The target was a HIRAN domain-containing protein from Methanobacteriaceae.

Target sequence: MKEKGIYFTVNGVNHFHGIKVFKINSLMKLVKEPENNYDDEAIRVELRYAGPSGYVANSVKTVAKGSYSAGRLYDKILDVDYAKVKFIIGDAIIAKVLTNDEVDQEKSNPDSDINYI

Starting minibinder sequence: NKEEKKEIIKKQKEALQQYFAILLSAMQNSDLAGASDEEIKETMDDLDEIEKIFEKVLRRILQ

Predicted complex (target, then binder):
């Protein structure tokens, strides 16, 4: 039995650098923003070179089917955690949360972006 | 050489991802496919695994 993935949607990219900074298998850092005035479930997305680049989607209009909203994801991740872009479907960016073992594997690789974001 | 192999793998994975986008777009469109959230999630897991196997096969061919 394979382990089920935890997927989420990235939105808000046009307030930062747009969609083109997101590539398949790009590593991203997830940072909870409990002090966010618009959404106390906000989770910021950061990329190695671009820095802050979007947010985890948290509305029915923006969350792709099969992915978690920020609210459903919030208690499933650490205050700082990691994910990779898995699918880009038109304007929808779908990413998968790394497991703890996957994070450890990335950190063991000196070439991994995890060591620099 | 290693740089040529990396470029070939990159291009083949990009082609595979374009095909994945077509499949998932069809499933995301509830008017056409009618797939449930759970069915779409299962498909994403399967496509992620297919990509891993695809890369493994490519590396074996190119070794």

All structures and binding outcomes described here were computed predictions, not experimental measurements.

The first step mutated binder Gln17 to His, and with this mutation in place, predicted binding rose. Both side chains, in the first helix, rested against target Ile24, but histidine also formed a hydrogen bond to the backbone of target Lys86. Its rigid ring probably held a polar group where the backbone could use it. This variant became the parent sequence, on which the next step was built.

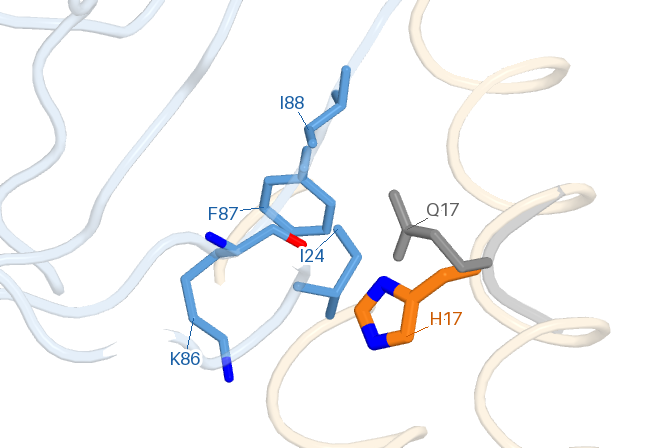
Binder Gln17 to His beside target Ile24, Lys86 and Phe87, with the old side chain gray, the new one orange and target residues blue. Only one of the repeated predictions is pictured each time, with dashes for its possible hydrogen bonds; the discussion ignores those that don't recur across predictions.

In the binder's second helix, Asp37 to Pro and Glu42 to Lys together increased the predicted affinity. Asp37 had only grazed target Lys65 and Gly66, whereas proline packed against Lys65, and Lys42 gave up a salt bridge to target Lys4. Binder Gln28 and Ser30 gained backbone hydrogen bonds to target Lys65, and Gln28 also reached target Ala64. Proline may have steadied the start of the helix and the preceding loop, although neither mutation was tested alone. Both were carried forward.

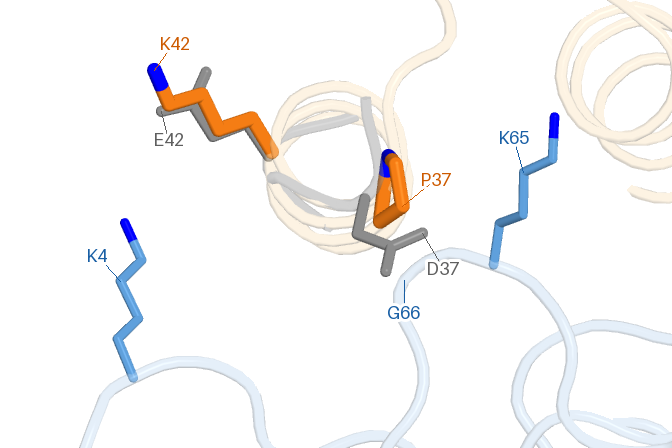
Binder Asp37 to Pro and Glu42 to Lys, with target Lys4, Lys65 and Gly66.

The next step combined Ala33 to Ser and Ser36 to Thr in the binder's loop with Ile40 to Val and Lys41 to Gln in its second helix. Relative to the parent sequence, these made the modelled interaction stronger. Ser33 had no lasting contact, Thr36 brushed target Lys65, and Val40 reached target Gly66 as well as Lys65. Gln41 kept a hydrogen bond to the target backbone at Gly5, lost that at Lys4, and shifted its packing from Gly5 and Tyr7 to Lys4 and Gly66.

Elsewhere, binder Asp45 bonded to the backbone of target Gly5, binder Glu49 paired with target Lys2, and binder Lys52 moved away from target Lys96, although the backbone bonds gained in the previous step disappeared. Removing a positive charge beside this lysine-rich surface may have helped, but the contributions could not be separated. All four mutations entered the parent sequence.

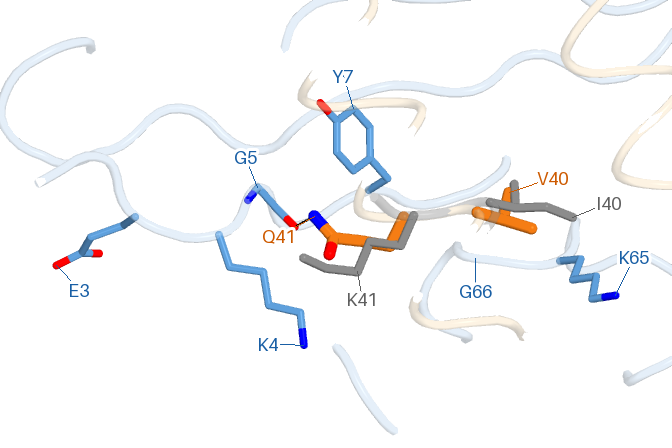
Binder Lys41 to Gln and Ile40 to Val, with target Lys4, Gly5, Tyr7, Lys65 and Gly66.

Carrying binder Val57 to Ile, the modelled complex appeared about as stable as that of the parent sequence. Neither residue at this second-helix position made a persistent target contact, and the mutation was not retained.

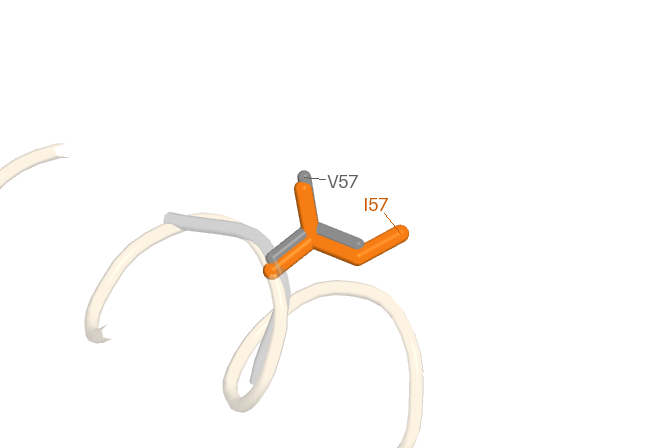
Binder Val57 to Ile, with no target residue close enough to draw.

With Ser25 to Thr in the binder's first helix, predicted binding stayed level. Both residues only skimmed target Ile89. Binder Ala21 and Gln28 gained packing against that isoleucine without evident benefit, so Ser25 remained.

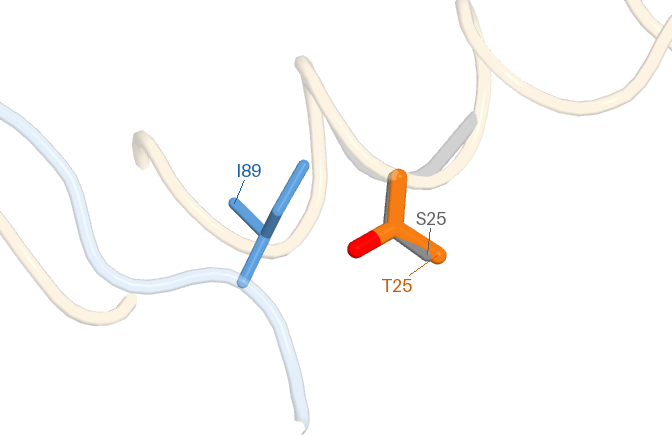
Binder Ser25 to Thr beside target Ile89.

Within the same helix, Gln18 to Lys did not appreciably alter the expected affinity. Neither residue engaged the target. Binder Lys52 came close to target Lys96 again, apparently at little cost despite their like charges. The mutation was set aside.

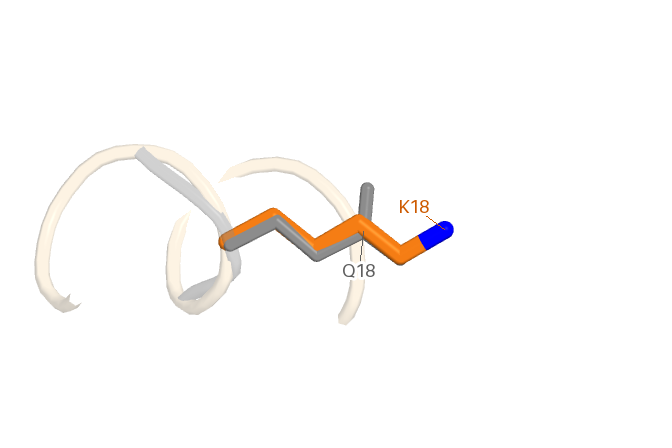
Binder Gln18 to Lys, with no target residue in range.

Relative to the parent sequence, binder Met44 to Phe made the predicted interaction neither stronger nor weaker. From the second helix, the ring lay against the same target residues as methionine: Tyr7, Gly66, Phe87 and Ile94. The backbone hydrogen bond to Tyr7 was lost, as were the polar links from binder His17 and Glu51 to target Lys86, while binder Asp48 gained packing there. This largely hydrophobic patch seemed to accept either large nonpolar side chain, and Met44 was kept.

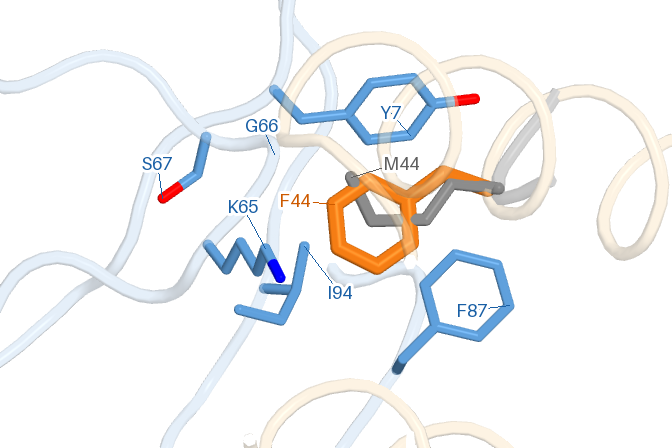
Binder Met44 to Phe among target Tyr7, Gly66, Phe87 and Ile94.

Carrying binder His17 to Tyr, Phe20 to Trp, Gln28 to Ala and Ala35 to Lys, the modelled complex appeared far less stable than that of the parent sequence. Tyr17 still touched target Ile24 but lacked the bond to the backbone of target Lys86. Trp20 lost its hold on target Phe87, and Ala28 no longer reached target Ala64 or Lys65. In the loop, Lys35 preserved the backbone bond to Lys65. The accumulated losses along the first helix were a plausible cause, though no single mutation could be blamed, and none was kept.

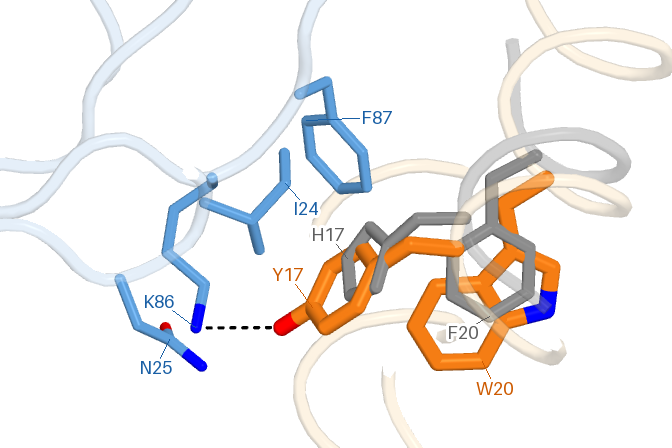
Binder His17 to Tyr and Phe20 to Trp, with target Ile24, Asn25, Lys86 and Phe87.

With binder Leu24 to Met, Gln41 to Val, Asp48 to Ser and Glu49 to Lys in place, predicted binding fell sharply. The variant could not be placed reliably on the target, so its contacts were unknown. In the parent sequence, Leu24 had covered target Phe87 and Ile89, Gln41 had bonded to the backbone of target Gly5, Asp48 had paired with target Lys86 and Lys96, and Glu49 with target Lys2. Removing acids and adding a lysine may have spoiled the charge match, among other possible causes. The variant was discarded.

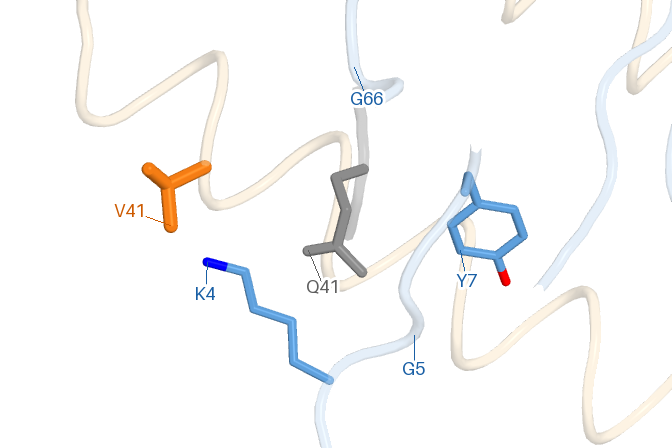
Binder Gln41 to Val, laid onto the pose of the parent sequence, with target Lys4, Gly5, Tyr7 and Gly66.

In the binder's first helix, Leu23 to Ile and Ser25 to Thr left the computed affinity essentially unchanged. Position 23 had no steady contact in either form. Thr25 again only grazed target Ile89, against which binder Gln28 again packed. Neither mutation was adopted.

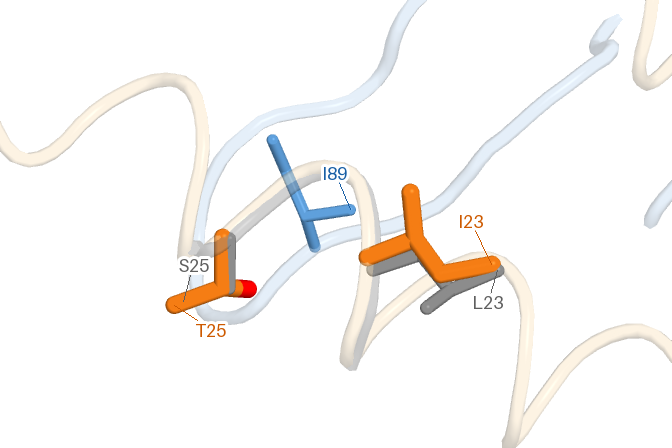
Binder Ser25 to Thr and Leu23 to Ile, with target Ile89.

Compared with the parent sequence, binder Gln41 to Tyr made the predicted interaction weaker. Tyrosine kept the bond to the backbone of target Gly5 and the packing against target Lys4 and Gly66, and added packing against Gly5 and Tyr7. Binder Lys52 approached target Lys96, but that had occurred without penalty with Gln18 to Lys. The contacts therefore did not explain the decline, and Gln41 stayed.

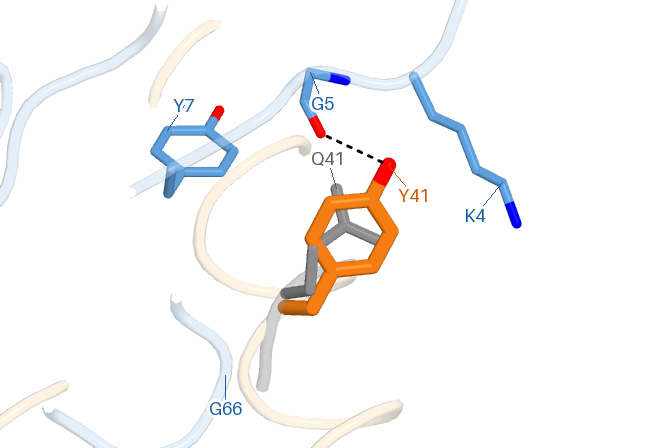
Binder Gln41 to Tyr beside target Lys4, Gly5, Tyr7 and Gly66.

Carrying Leu32 to Ile in the binder's loop, the computed complex appeared as stable as before. Neither isomer had a steady partner on the target, and the parent sequence stood.

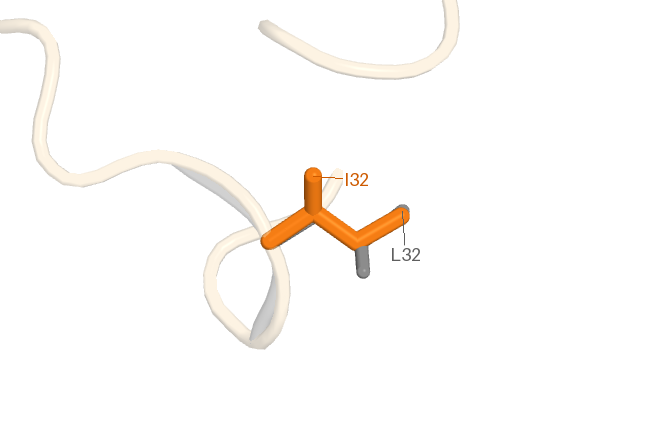
Binder Leu32 to Ile, with no target residue near enough to show.

With binder Leu24 to Ile in place, expected binding held level. Isoleucine lay against target Phe87 and Ile89 as leucine had, suggesting that this nonpolar surface tolerated either branching pattern. Leucine was retained.

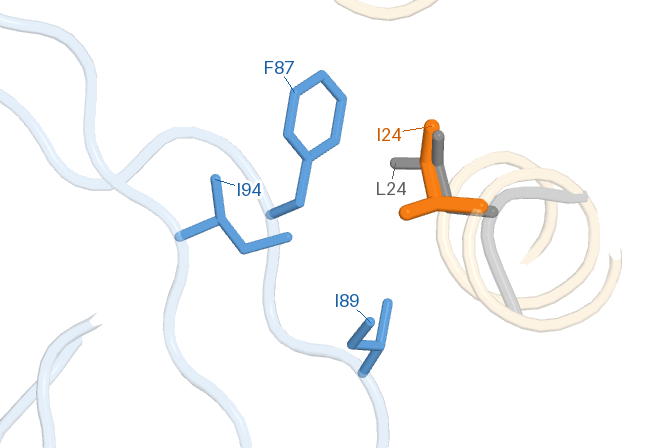
Binder Leu24 to Ile, with target Phe87, Ile89 and Ile94.

Within the binder, Tyr19 to Trp in the first helix and Asp31 to Lys in the loop did not noticeably change the predicted affinity. Neither position held a target contact before or after, which probably explained why even a charge reversal was tolerated. Both mutations were dropped.

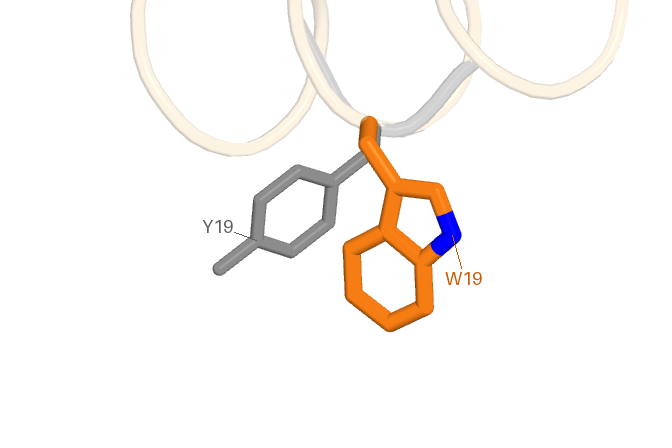
Binder Tyr19 to Trp, with no target residue within drawing distance.

Relative to the parent sequence, reverting binder Val40 to Ile made the modelled interaction neither stronger nor weaker. Both residues sat against target Lys65 and Gly66, suggesting that the gain in the third step had owed little to valine itself. Val40 was left in place.

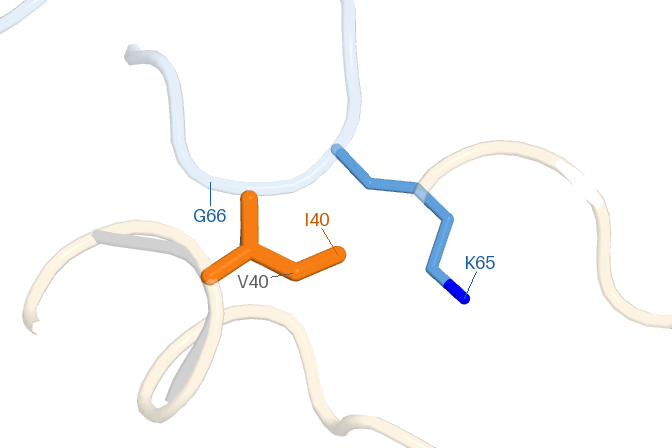
Binder Val40 to Ile beside target Lys65 and Gly66.

Carrying binder Ser25 to Glu and Val40 to Asn, the predicted complex appeared less stable than that of the parent sequence. Glu25, like serine, scarcely reached target Ile89. Asn40 kept contact with target Lys65, but both it and binder Gln41 lost target Gly66, while binder Ala35 and Pro37 lost their contacts with Lys65. This cluster of losses suggested that a polar residue at position 40 sat poorly against the target loop, although Glu25 could have contributed. Neither mutation was carried forward.

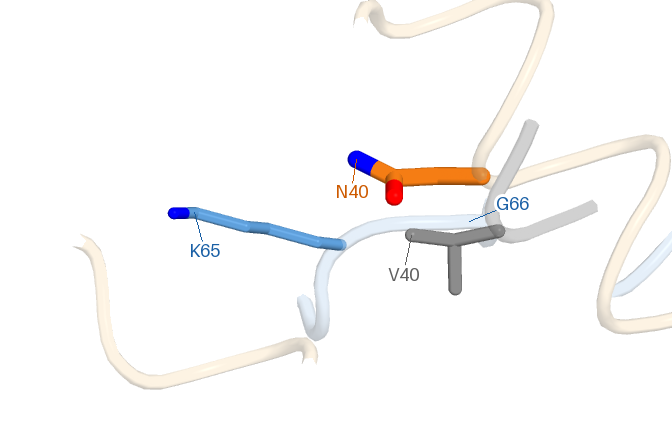
Binder Val40 to Asn beside target Lys65 and Gly66.

With Asp48 to Val in the binder's second helix, predicted binding stayed level. Salt bridges to target Lys86 and Lys96 gave way to packing against Lys86 and Phe87, and binder His17 and Glu51 lost their polar links to Lys86. The new nonpolar contact may have offset these losses. Aspartate was kept, although it appeared dispensable, so its removal alone seemed unlikely to explain the sharp fall in the variant containing Ser48.

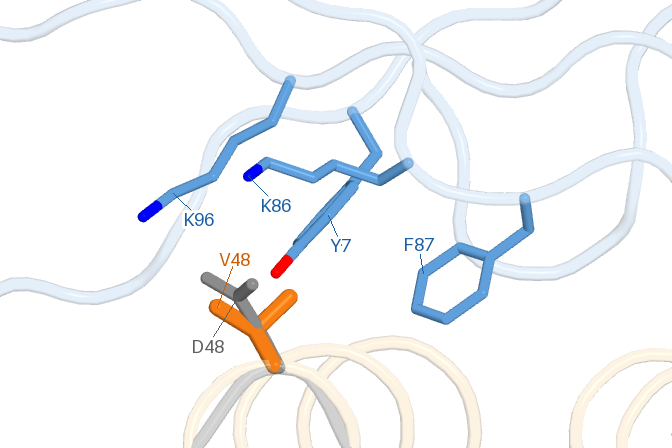
Binder Asp48 to Val, with target Tyr7, Lys86, Phe87 and Lys96.

Within the binder, His17 to Tyr, Phe20 to Ala, Val40 to Thr and Arg60 to Lys together decreased the predicted affinity. Tyr17 again touched target Ile24 without bonding to target Lys86. Ala20 still met target Phe87, Thr40 still met target Lys65 and Gly66, and position 60 remained out of contact. Binder Met27 gained a backbone bond to target Lys65, while binder Lys52 neared target Lys96. The missing hydrogen bond, the smaller surface of alanine and the polarity of threonine could each have contributed. The parent sequence was kept.

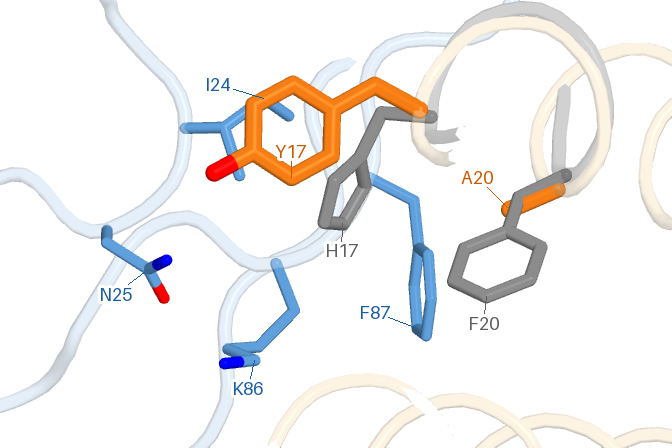
Binder His17 to Tyr and Phe20 to Ala, with target Ile24, Asn25, Lys86 and Phe87.

The best design overall was thus the product of the third step, carrying Gln17 to His, Ala33 to Ser, Ser36 to Thr, Asp37 to Pro, Ile40 to Val, Lys41 to Gln and Glu42 to Lys. It was predicted to bind far better than the starting design, and its interface was modelled with confidence.

Final binder sequence: NKEEKKEIIKKQKEALHQYFAILLSAMQNSDLSGATPEEVQKTMDDLDEIEKIFEKVLRRILQ

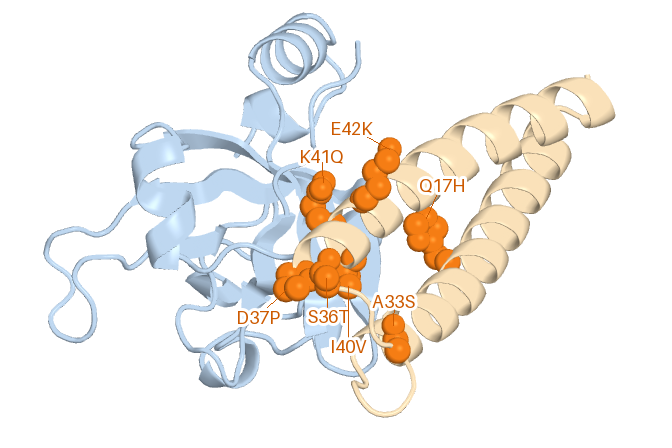
The whole final complex, with the target pale blue, the binder pale orange and the side chains that differ from the start as orange spheres.

Taken together, the predictions favored a binder that covered target Phe87 and the neighboring Tyr7, Ile89 and Ile94 with nonpolar side chains, supplied here by Phe20, Leu24, Met44 and Leu47. Isoleucine served as well at binder position 24, and phenylalanine at 44, whereas tryptophan and alanine at 20 appeared only in poorer combinations. Beside this patch, histidine at binder position 17, able to bond to the backbone of target Lys86, gave the only gain traced to a single mutation.

Against the target loop from Ala64 to Gly66, the favored design presented Gln28, the backbone of Ala35, Pro37 and a branched nonpolar residue at 40, either valine or isoleucine. Near target Gly5 and Tyr7 it placed the hydrogen-bonding Gln41 and Asp45. Its acidic Asp48, Glu49 and Glu51 met the target's lysines at 2, 86 and 96, although valine could replace Asp48. The predictions argued against tyrosine at binder position 41 and, less directly because other mutations were present, against polar residues at 40, stripping contacts from the first helix, or removing several lysine-facing acids at once. Steps confined to positions away from the interface offered no predicted gain.